# Nanobody design against a collagen VII fibronectin type-III domain

The target is a fibronectin type-III domain of the human collagen alpha-1(VII) chain.

Target sequence: PVTDLQATELPGQRVRVSWSPVPGATQYRIIVRSTQGVERTLVLPGSQTAFDLDDVQAGLSYTVRVSARVGPREGSASVLTVRREPET

Starting nanobody, numbered sequentially along the chain: QVQLVESGGGSVQAGGSLRLSCAASGQISSIFVLGWFRQAPGKEREGVAALLPEFGETYYADSVKGRFTVSLDNAKNTVYLQMNSLKPEDTALYYCAASLLTIVNIMDPNSYDYWGQGTQVTVSA

Computed backbone of the complex, before any changes:
Amino acid sequence: PVTDLQATELPGQRVRVSWSPVPGATQYRIIVRSTQGVERTLVLPGSQTAFDLDDVQAGLSYTVRVSARVGPREGSASVLTVRREPET
Amino acid sequence: QVQLVESGGGSVQAGGSLRLSCAASGQISSIFVLGWFRQAPGKEREGVAALLPEFGETYYADSVKGRFTVSLDNAKNTVYLQMNSLKPEDTALYYCAASLLTIVNIMDPNSYDYWGQGTQVTVSA
Repeated sequence: PVTDLQATELPGQRVRVSWSPVPGATQYRIIVRSTQGVERTLVLPGSQTAFDLDDVQAGLSYTVRVSARVGPREGSASVLTVRREPET
Repeated sequence: QVQLVESGGGSVQAGGSLRLSCAASGQISSIFVLGWFRQAPGKEREGVAALLPEFGETYYADSVKGRFTVSLDNAKNTVYLQMNSLKPEDTALYYCAASLLTIVNIMDPNSYDYWGQGTQVTVSA
């Protein structure tokens, strides 16, 4: 599994997600799902260890699963979850 | 402020079962993630299971999948860890943890801000 999976809030309702490089990784698979059930899949090259989660809506929560592919094998996913408090 | 109190630890022979309980009190409606962690002598604290109430989802460390089940009883504000098919390698001090943070790596102990005192589980061969 990937290590140091973390996130920071950015201006404009965005969250930057990052992790430590996995030796030999050829791809990373990212699955983002919201509490409303919308799911998106991203596939990144092994050279990329970060992405920005855009359009984080107030009042929703998200799970972000990241797994690495090394050759033909894909490792277990690491999971980070984010909640966005409702605006008042 | 959240208080967590574990119970249910003990000694059991390999292959046996135990159920741990974690009673939560205080600002429990603010909890984002609930987790179970364990620490064996000479090792770092490691994530065992996590429960995400808003999603109704549970996650497990690979070493315990199929053997351990985490659940939540909302009426009693109590989290359970059912441990089946126990092995000597499961011997550890088990902790219940809660996170009120907005960003949580569910298996990382640094993502949790409230902890119970721990309950010992000992599995003999």

All structures and binding effects here are computed, and would need experiments to confirm them.

## The binder loops around target S61 and T81

The first mutant combines L52F and E54Y in CDR2, and is expected to be a far weaker binder. In the parent sequence, L52 rests against target T81 and E54 hydrogen-bonds to target S61. With two aromatic rings in their place, the nanobody has no reliable modelled position on the target. Crowding or the loss of the carboxylate could be responsible, and neither mutation is kept.

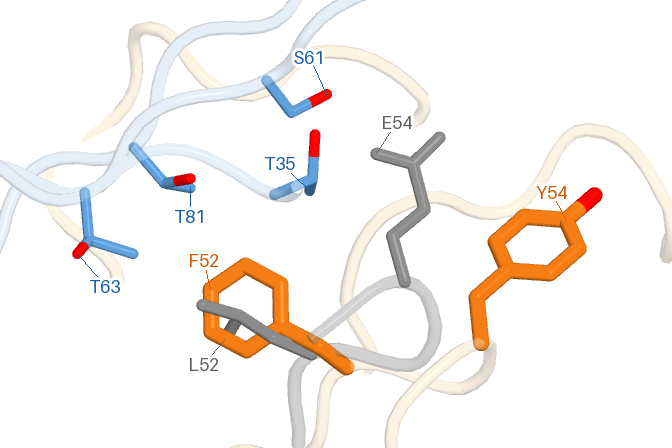
L52F and E54Y laid onto the parent's pose near target T35, S61, T63 and T81, with old side chains gray, new ones orange and target residues blue. The close-ups each come from a single predicted structure, whose polar contacts are dashed; only those that persist from model to model count as bonds in the text.

N110S, in CDR3, leaves computed binding about where it was. Neither asparagine nor serine makes lasting contact with the target here, so there is probably little to gain or lose. The parent sequence stays.

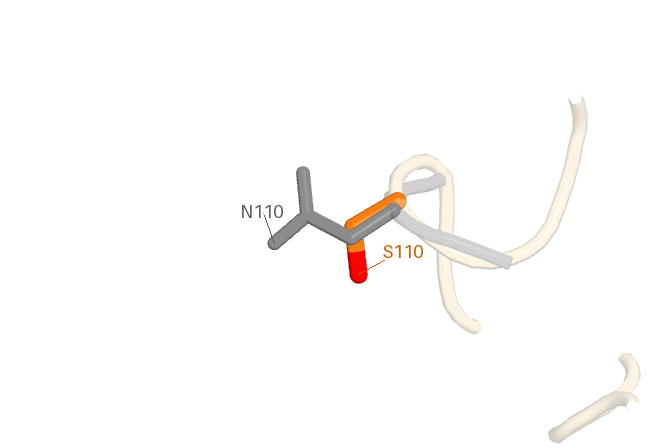
N110S, with no target residue near enough to draw.

With F32I in CDR1, the modelled interface is about as good as before. The phenylalanine lies against target S61, T81, V82 and R83, whereas the smaller isoleucine only grazes T81 and R83. Binder S30 and L100 also lose their backbone hydrogen bonds to R83, and binder I103 loses contact with V82. Meanwhile, binder E54 gains a salt bridge to R83 and contact with target T35, which may offset those losses. F32 is retained.

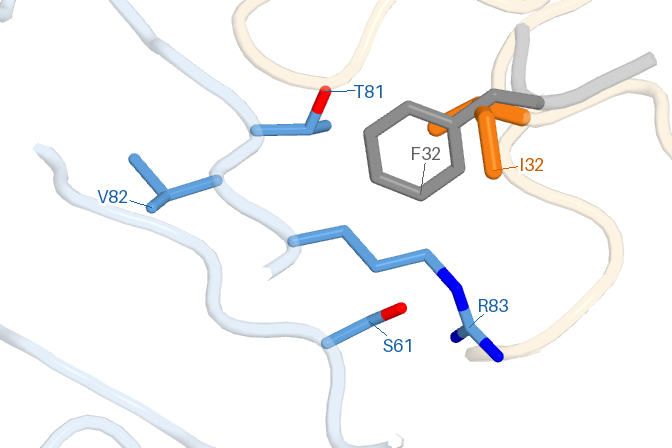
F32I beside target S61, T81, V82 and R83.

Pairing S30L in CDR1 with F55L in CDR2 gives a large predicted loss. Before the change, S30 makes a backbone hydrogen bond to target R83, and the F55 ring covers target T35, S61, Y62 and T63. The mutant has no dependable placement. Leucine may be a poor substitute for that broad, flat surface, although S30L could also contribute. Both are dropped.

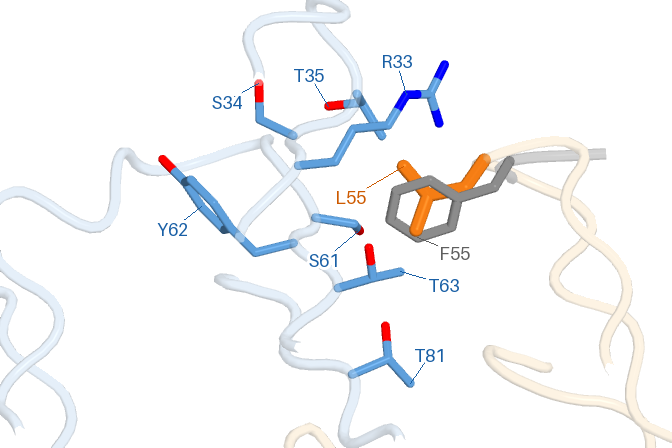
F55L near target R33, S34, T35, S61, Y62, T63 and T81.

L52P, together with L101V in CDR3, is predicted to destabilize the complex severely. L52 lies against target T81, while L101 only brushes target R83, and the mutant's binding mode is uncertain. Proline removes a backbone NH and restricts the chain, so it may distort CDR2, but its effect cannot be separated from the valine's. The parent sequence is unchanged.

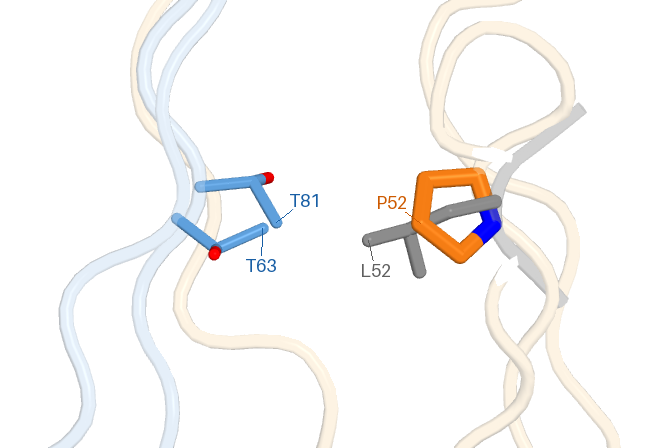
L52P beside target T63 and T81.

## CDR3 along target V79 to R83

Computed binding goes down with L100Y. Leucine and tyrosine at this CDR3 position both make a backbone hydrogen bond to target R83, so the contacts do not explain the decline. L100 stays.

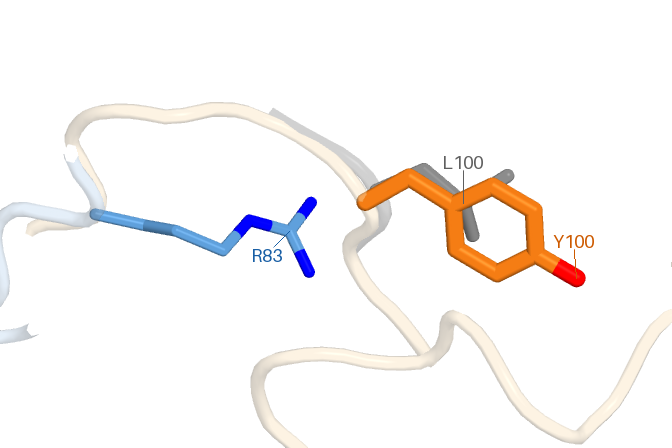
L100Y next to target R83.

The mutant carrying E54D in CDR2 and I103M in CDR3 is expected to be a stronger binder. Aspartate preserves the hydrogen bond to target S61 with a shorter, less mobile side chain. At position 103, isoleucine touches target A7, L80 and V82, while methionine keeps A7 and V82 and trades L80 for V15. Its longer, unbranched chain may fit this hydrophobic patch better, though either mutation could account for the gain. Both enter the parent sequence.

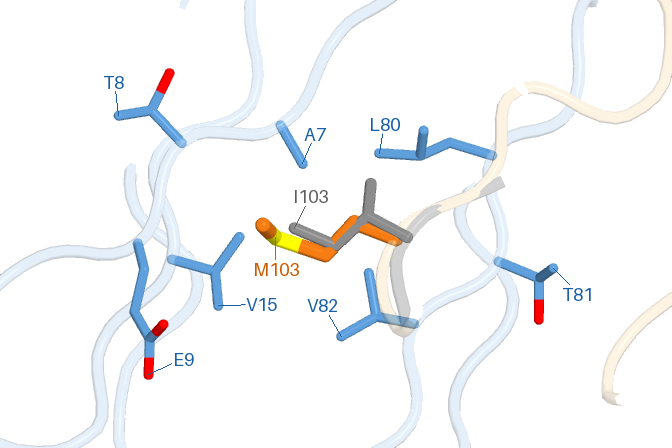
I103M among target A7, T8, E9, V15, L80, T81 and V82.

T102N is predicted to stabilize the complex. The threonine already lies against target R83 and pairs with it backbone to backbone. Asparagine keeps both interactions and forms a further hydrogen bond to R83. Its amide reaches farther than the threonine hydroxyl and suits a polar partner, which plausibly explains the improvement. N102 is carried forward.

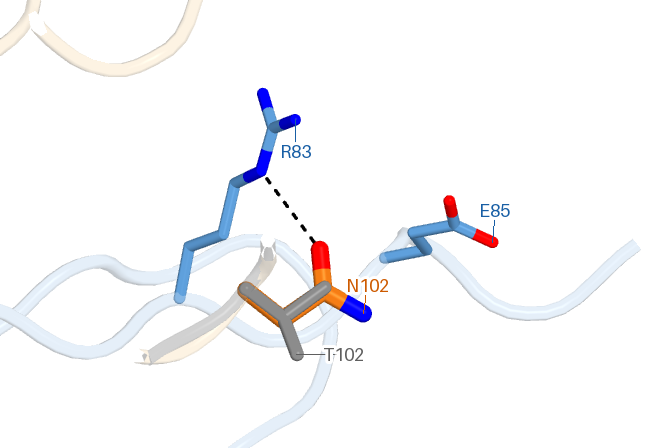
T102N beside target R83 and E85.

I106V makes no appreciable difference to predicted binding. Both side chains sit against target V79, and the main-chain hydrogen bond to that residue persists. Valine is also hydrophobic and beta-branched, which suits strand pairing, so the extra carbon of isoleucine seems to matter little. The parent sequence keeps I106.

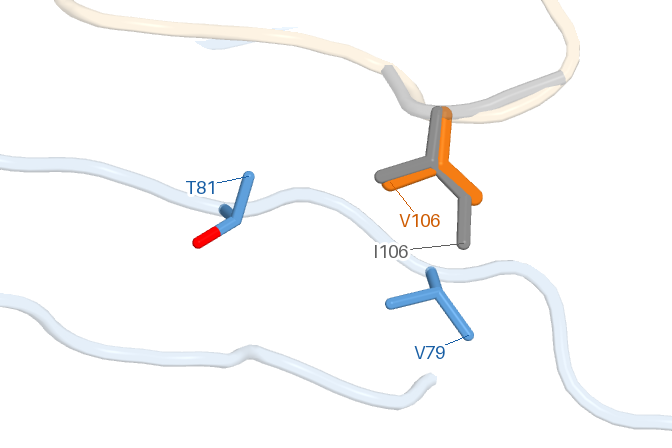
I106V alongside target V79 and T81.

## The side chains flanking the target's strands

When F55H is combined with N105D in CDR3, the modelled interface deteriorates sharply. In the parent sequence, F55 now spans target S34, T35, S61, Y62 and T63, and N105 hydrogen-bonds to the backbone of target L5. The mutant settles into no convincing arrangement. Histidine is smaller and more polar than phenylalanine, and aspartate lacks asparagine's side-chain hydrogen-bond donor, so either could disrupt a contact. Neither is adopted.

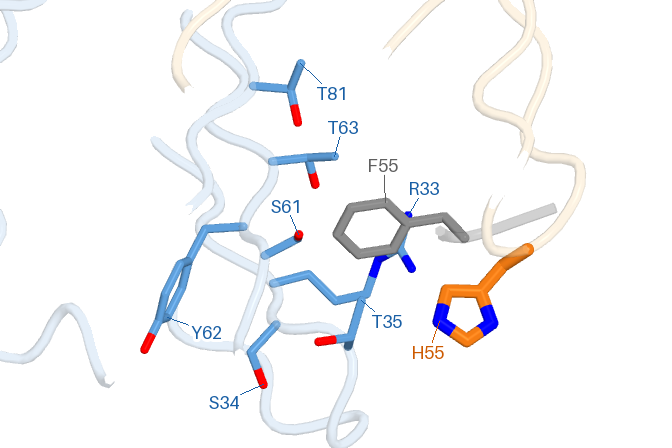
F55H laid onto the parent's pose near target R33, S34, T35, S61, Y62, T63 and T81.

F32V with N105D is also expected to bind far more weakly. The mutations replace the ring against target S61, T81, V82 and R83 and the amide that meets the target L5 backbone, leaving no trustworthy model of the complex. N105D is common to this mutant and the previous one, and a smaller residue at 32 is tolerated in F32I, so suspicion falls on the aspartate. It is not tested alone, however. The parent sequence stands.

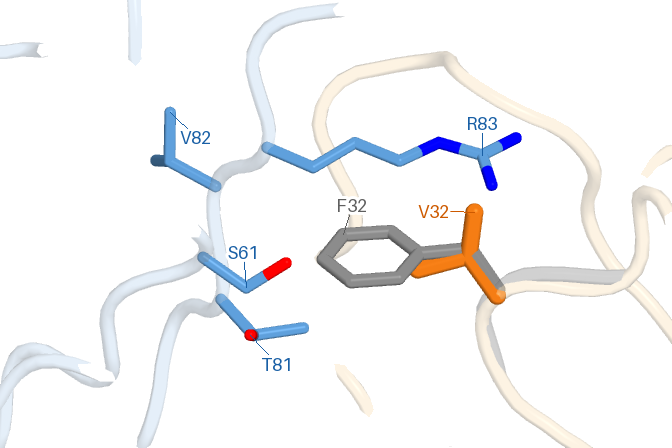
F32V laid onto the parent's pose beside target S61, T81, V82 and R83.

N102Y brings a predicted loss. Tyrosine preserves the backbone pairing with target R83 and extends the contact to target R84, E85 and P86, while binder L101 gains a backbone hydrogen bond to R83. What disappears is the additional hydrogen bond that asparagine makes to R83. Since threonine lacks it too, that bond appears to be worth more than broader coverage. N102 remains.

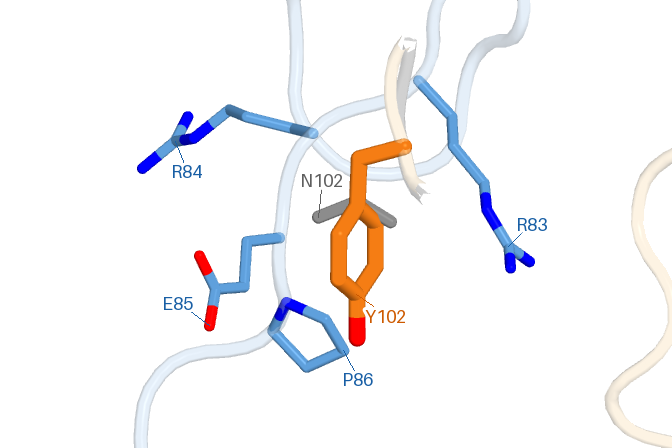
N102Y near target R83, R84, E85 and P86.

With S30A and F32W together in CDR1, computed binding falls steeply. A30 keeps the backbone hydrogen bond to target R83, and W32 touches the same target residues as phenylalanine: S61, T81, V82 and R83. The visible change is in CDR2, where binder D54 loses both its hydrogen bond and its packing with S61. The larger indole may displace D54, but a role for S30A cannot be excluded. Both mutations are set aside.

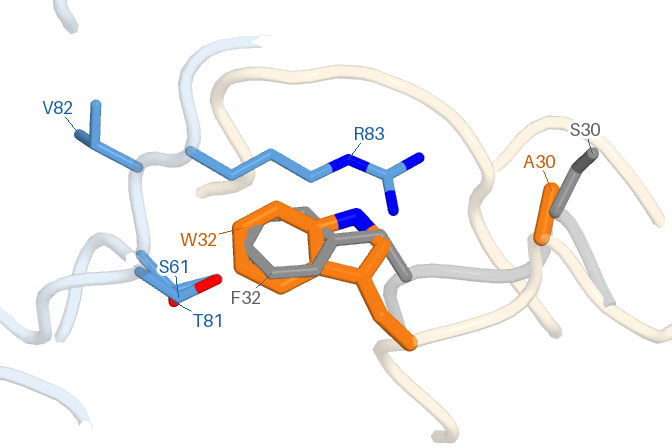
S30A and F32W beside target S61, T81, V82 and R83.

L52F on its own is predicted to destabilize the complex greatly. Leucine fits against target T81, whereas with phenylalanine the nanobody cannot be placed with any confidence. The space probably cannot take a rigid ring, which could also be enough to explain the L52F and E54Y mutant. L52 is kept.

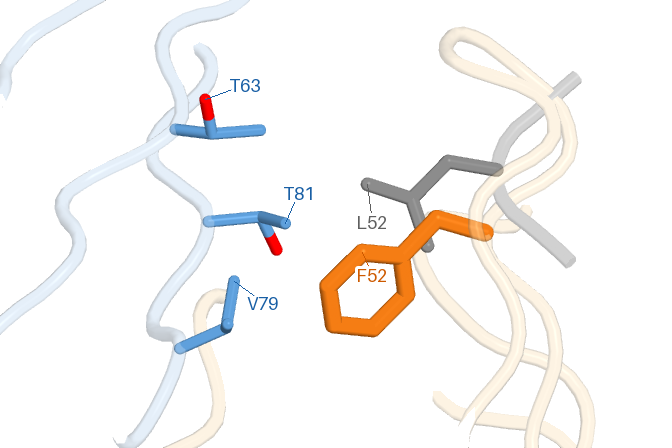
L52F near target T63, V79 and T81.

## The strand pairing and the surface beside target R65

The CDR3 mutations M103F and V104Y produce a large predicted loss. In the parent sequence, M103 lies among target A7, T8, E9, V15 and V82, and V104 pairs its backbone with target T81. No reliable binding mode emerges for the mutant. Adjacent aromatic rings may keep the loop from lying close enough to the target strand, though their separate effects are unknown. Neither is retained.

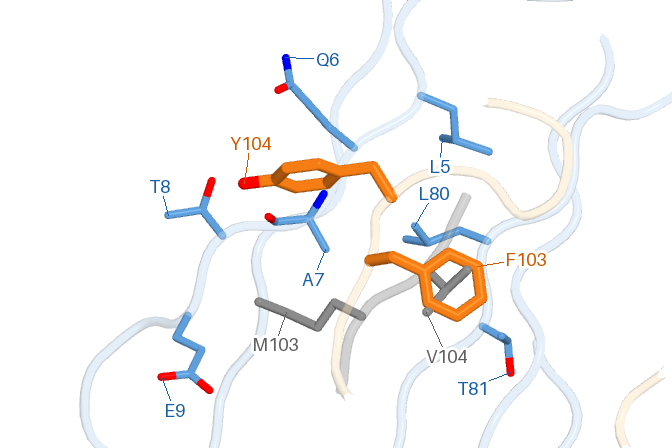
M103F and V104Y laid onto the parent's pose near target L5, Q6, A7, T8, E9, L80 and T81.

For Y59R in CDR2 with I106F in CDR3, the modelled interface deteriorates markedly. Both original side chains rest on target V79, and I106 also pairs with its backbone. How the mutant would sit on the target is unresolved. An arginine at 59 could be repelled by nearby target R33 and R65, or the phenylalanine could crowd the strand pairing. The parent sequence carries on without them.

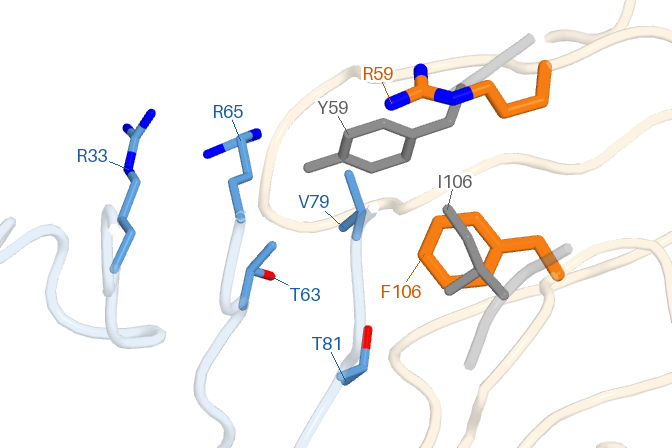
Y59R and I106F near target R33, T63, R65, V79 and T81.

Y59V combined with L101R is predicted to stabilize the complex. The tyrosine lies against target V79, whereas valine makes only light contact with V79 and R65. R101, like the leucine before it, merely skims target R83. The gains appear elsewhere: binder E57 adds a salt bridge to R65, and binder I106 reaches target T81 as binder L52 loses contact with it. Removing the tyrosine ring may give E57 access to R65, but neither mutation is isolated. Both are kept.

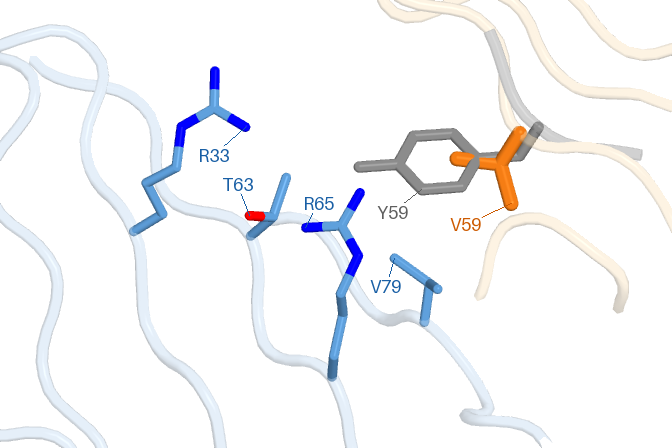
Y59V beside target R33, T63, R65 and V79.

## What the target asks of a binder

The best design carries E54D, Y59V, L101R, T102N and I103M. It is expected to be a far stronger binder than the starting nanobody, and its interface is modelled with confidence.

Final sequence: QVQLVESGGGSVQAGGSLRLSCAASGQISSIFVLGWFRQAPGKEREGVAALLPDFGETVYADSVKGRFTVSLDNAKNTVYLQMNSLKPEDTALYYCAASLRNMVNIMDPNSYDYWGQGTQVTVSA

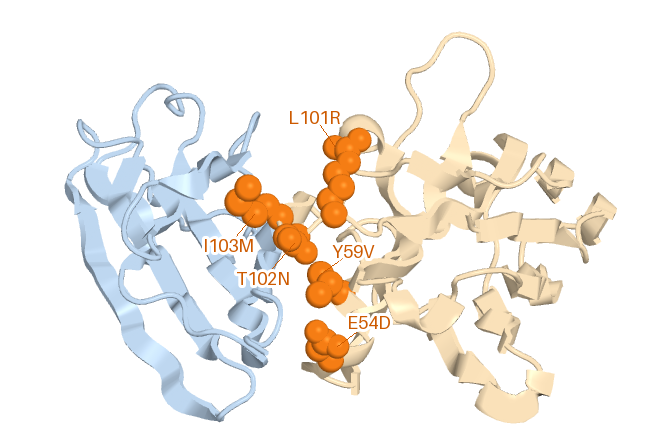
The final complex, with the target pale blue, the binder pale orange and side chains that differ from the start as orange spheres.

The predictions favor a CDR3 that runs along the target strand, with binder positions 102, 104 and 106 pairing through their backbones with target R83, T81 and V79. Asparagine is preferred at 102 for its further hydrogen bond to R83, and a flexible methionine at 103 suits the patch around target A7, V15 and V82. Isoleucine or valine serves at 106. Binder N105, which meets the target L5 backbone, is best retained, as is L100.

In CDR1 and CDR2, the models favor phenylalanine at 55 over the target surface from R33 to T35 and S61 to T63, and phenylalanine at 32, where isoleucine is also tolerated. Acidic binder residues supply the polar contacts: D54 with target S61, E57 with R33 and R65, and framework D62 with S76. A small side chain at 59 may leave room for E57.

Extra bulk is the main predicted hazard. Phenylalanine at 52 and tyrosine at 100 or 102 each lower computed binding on their own. Tryptophan at 32, aromatics at 103, 104 or 106, proline at 52, arginine at 59, aspartate at 105 and replacements for F55 also warrant caution, although the evidence against them comes only from double mutants.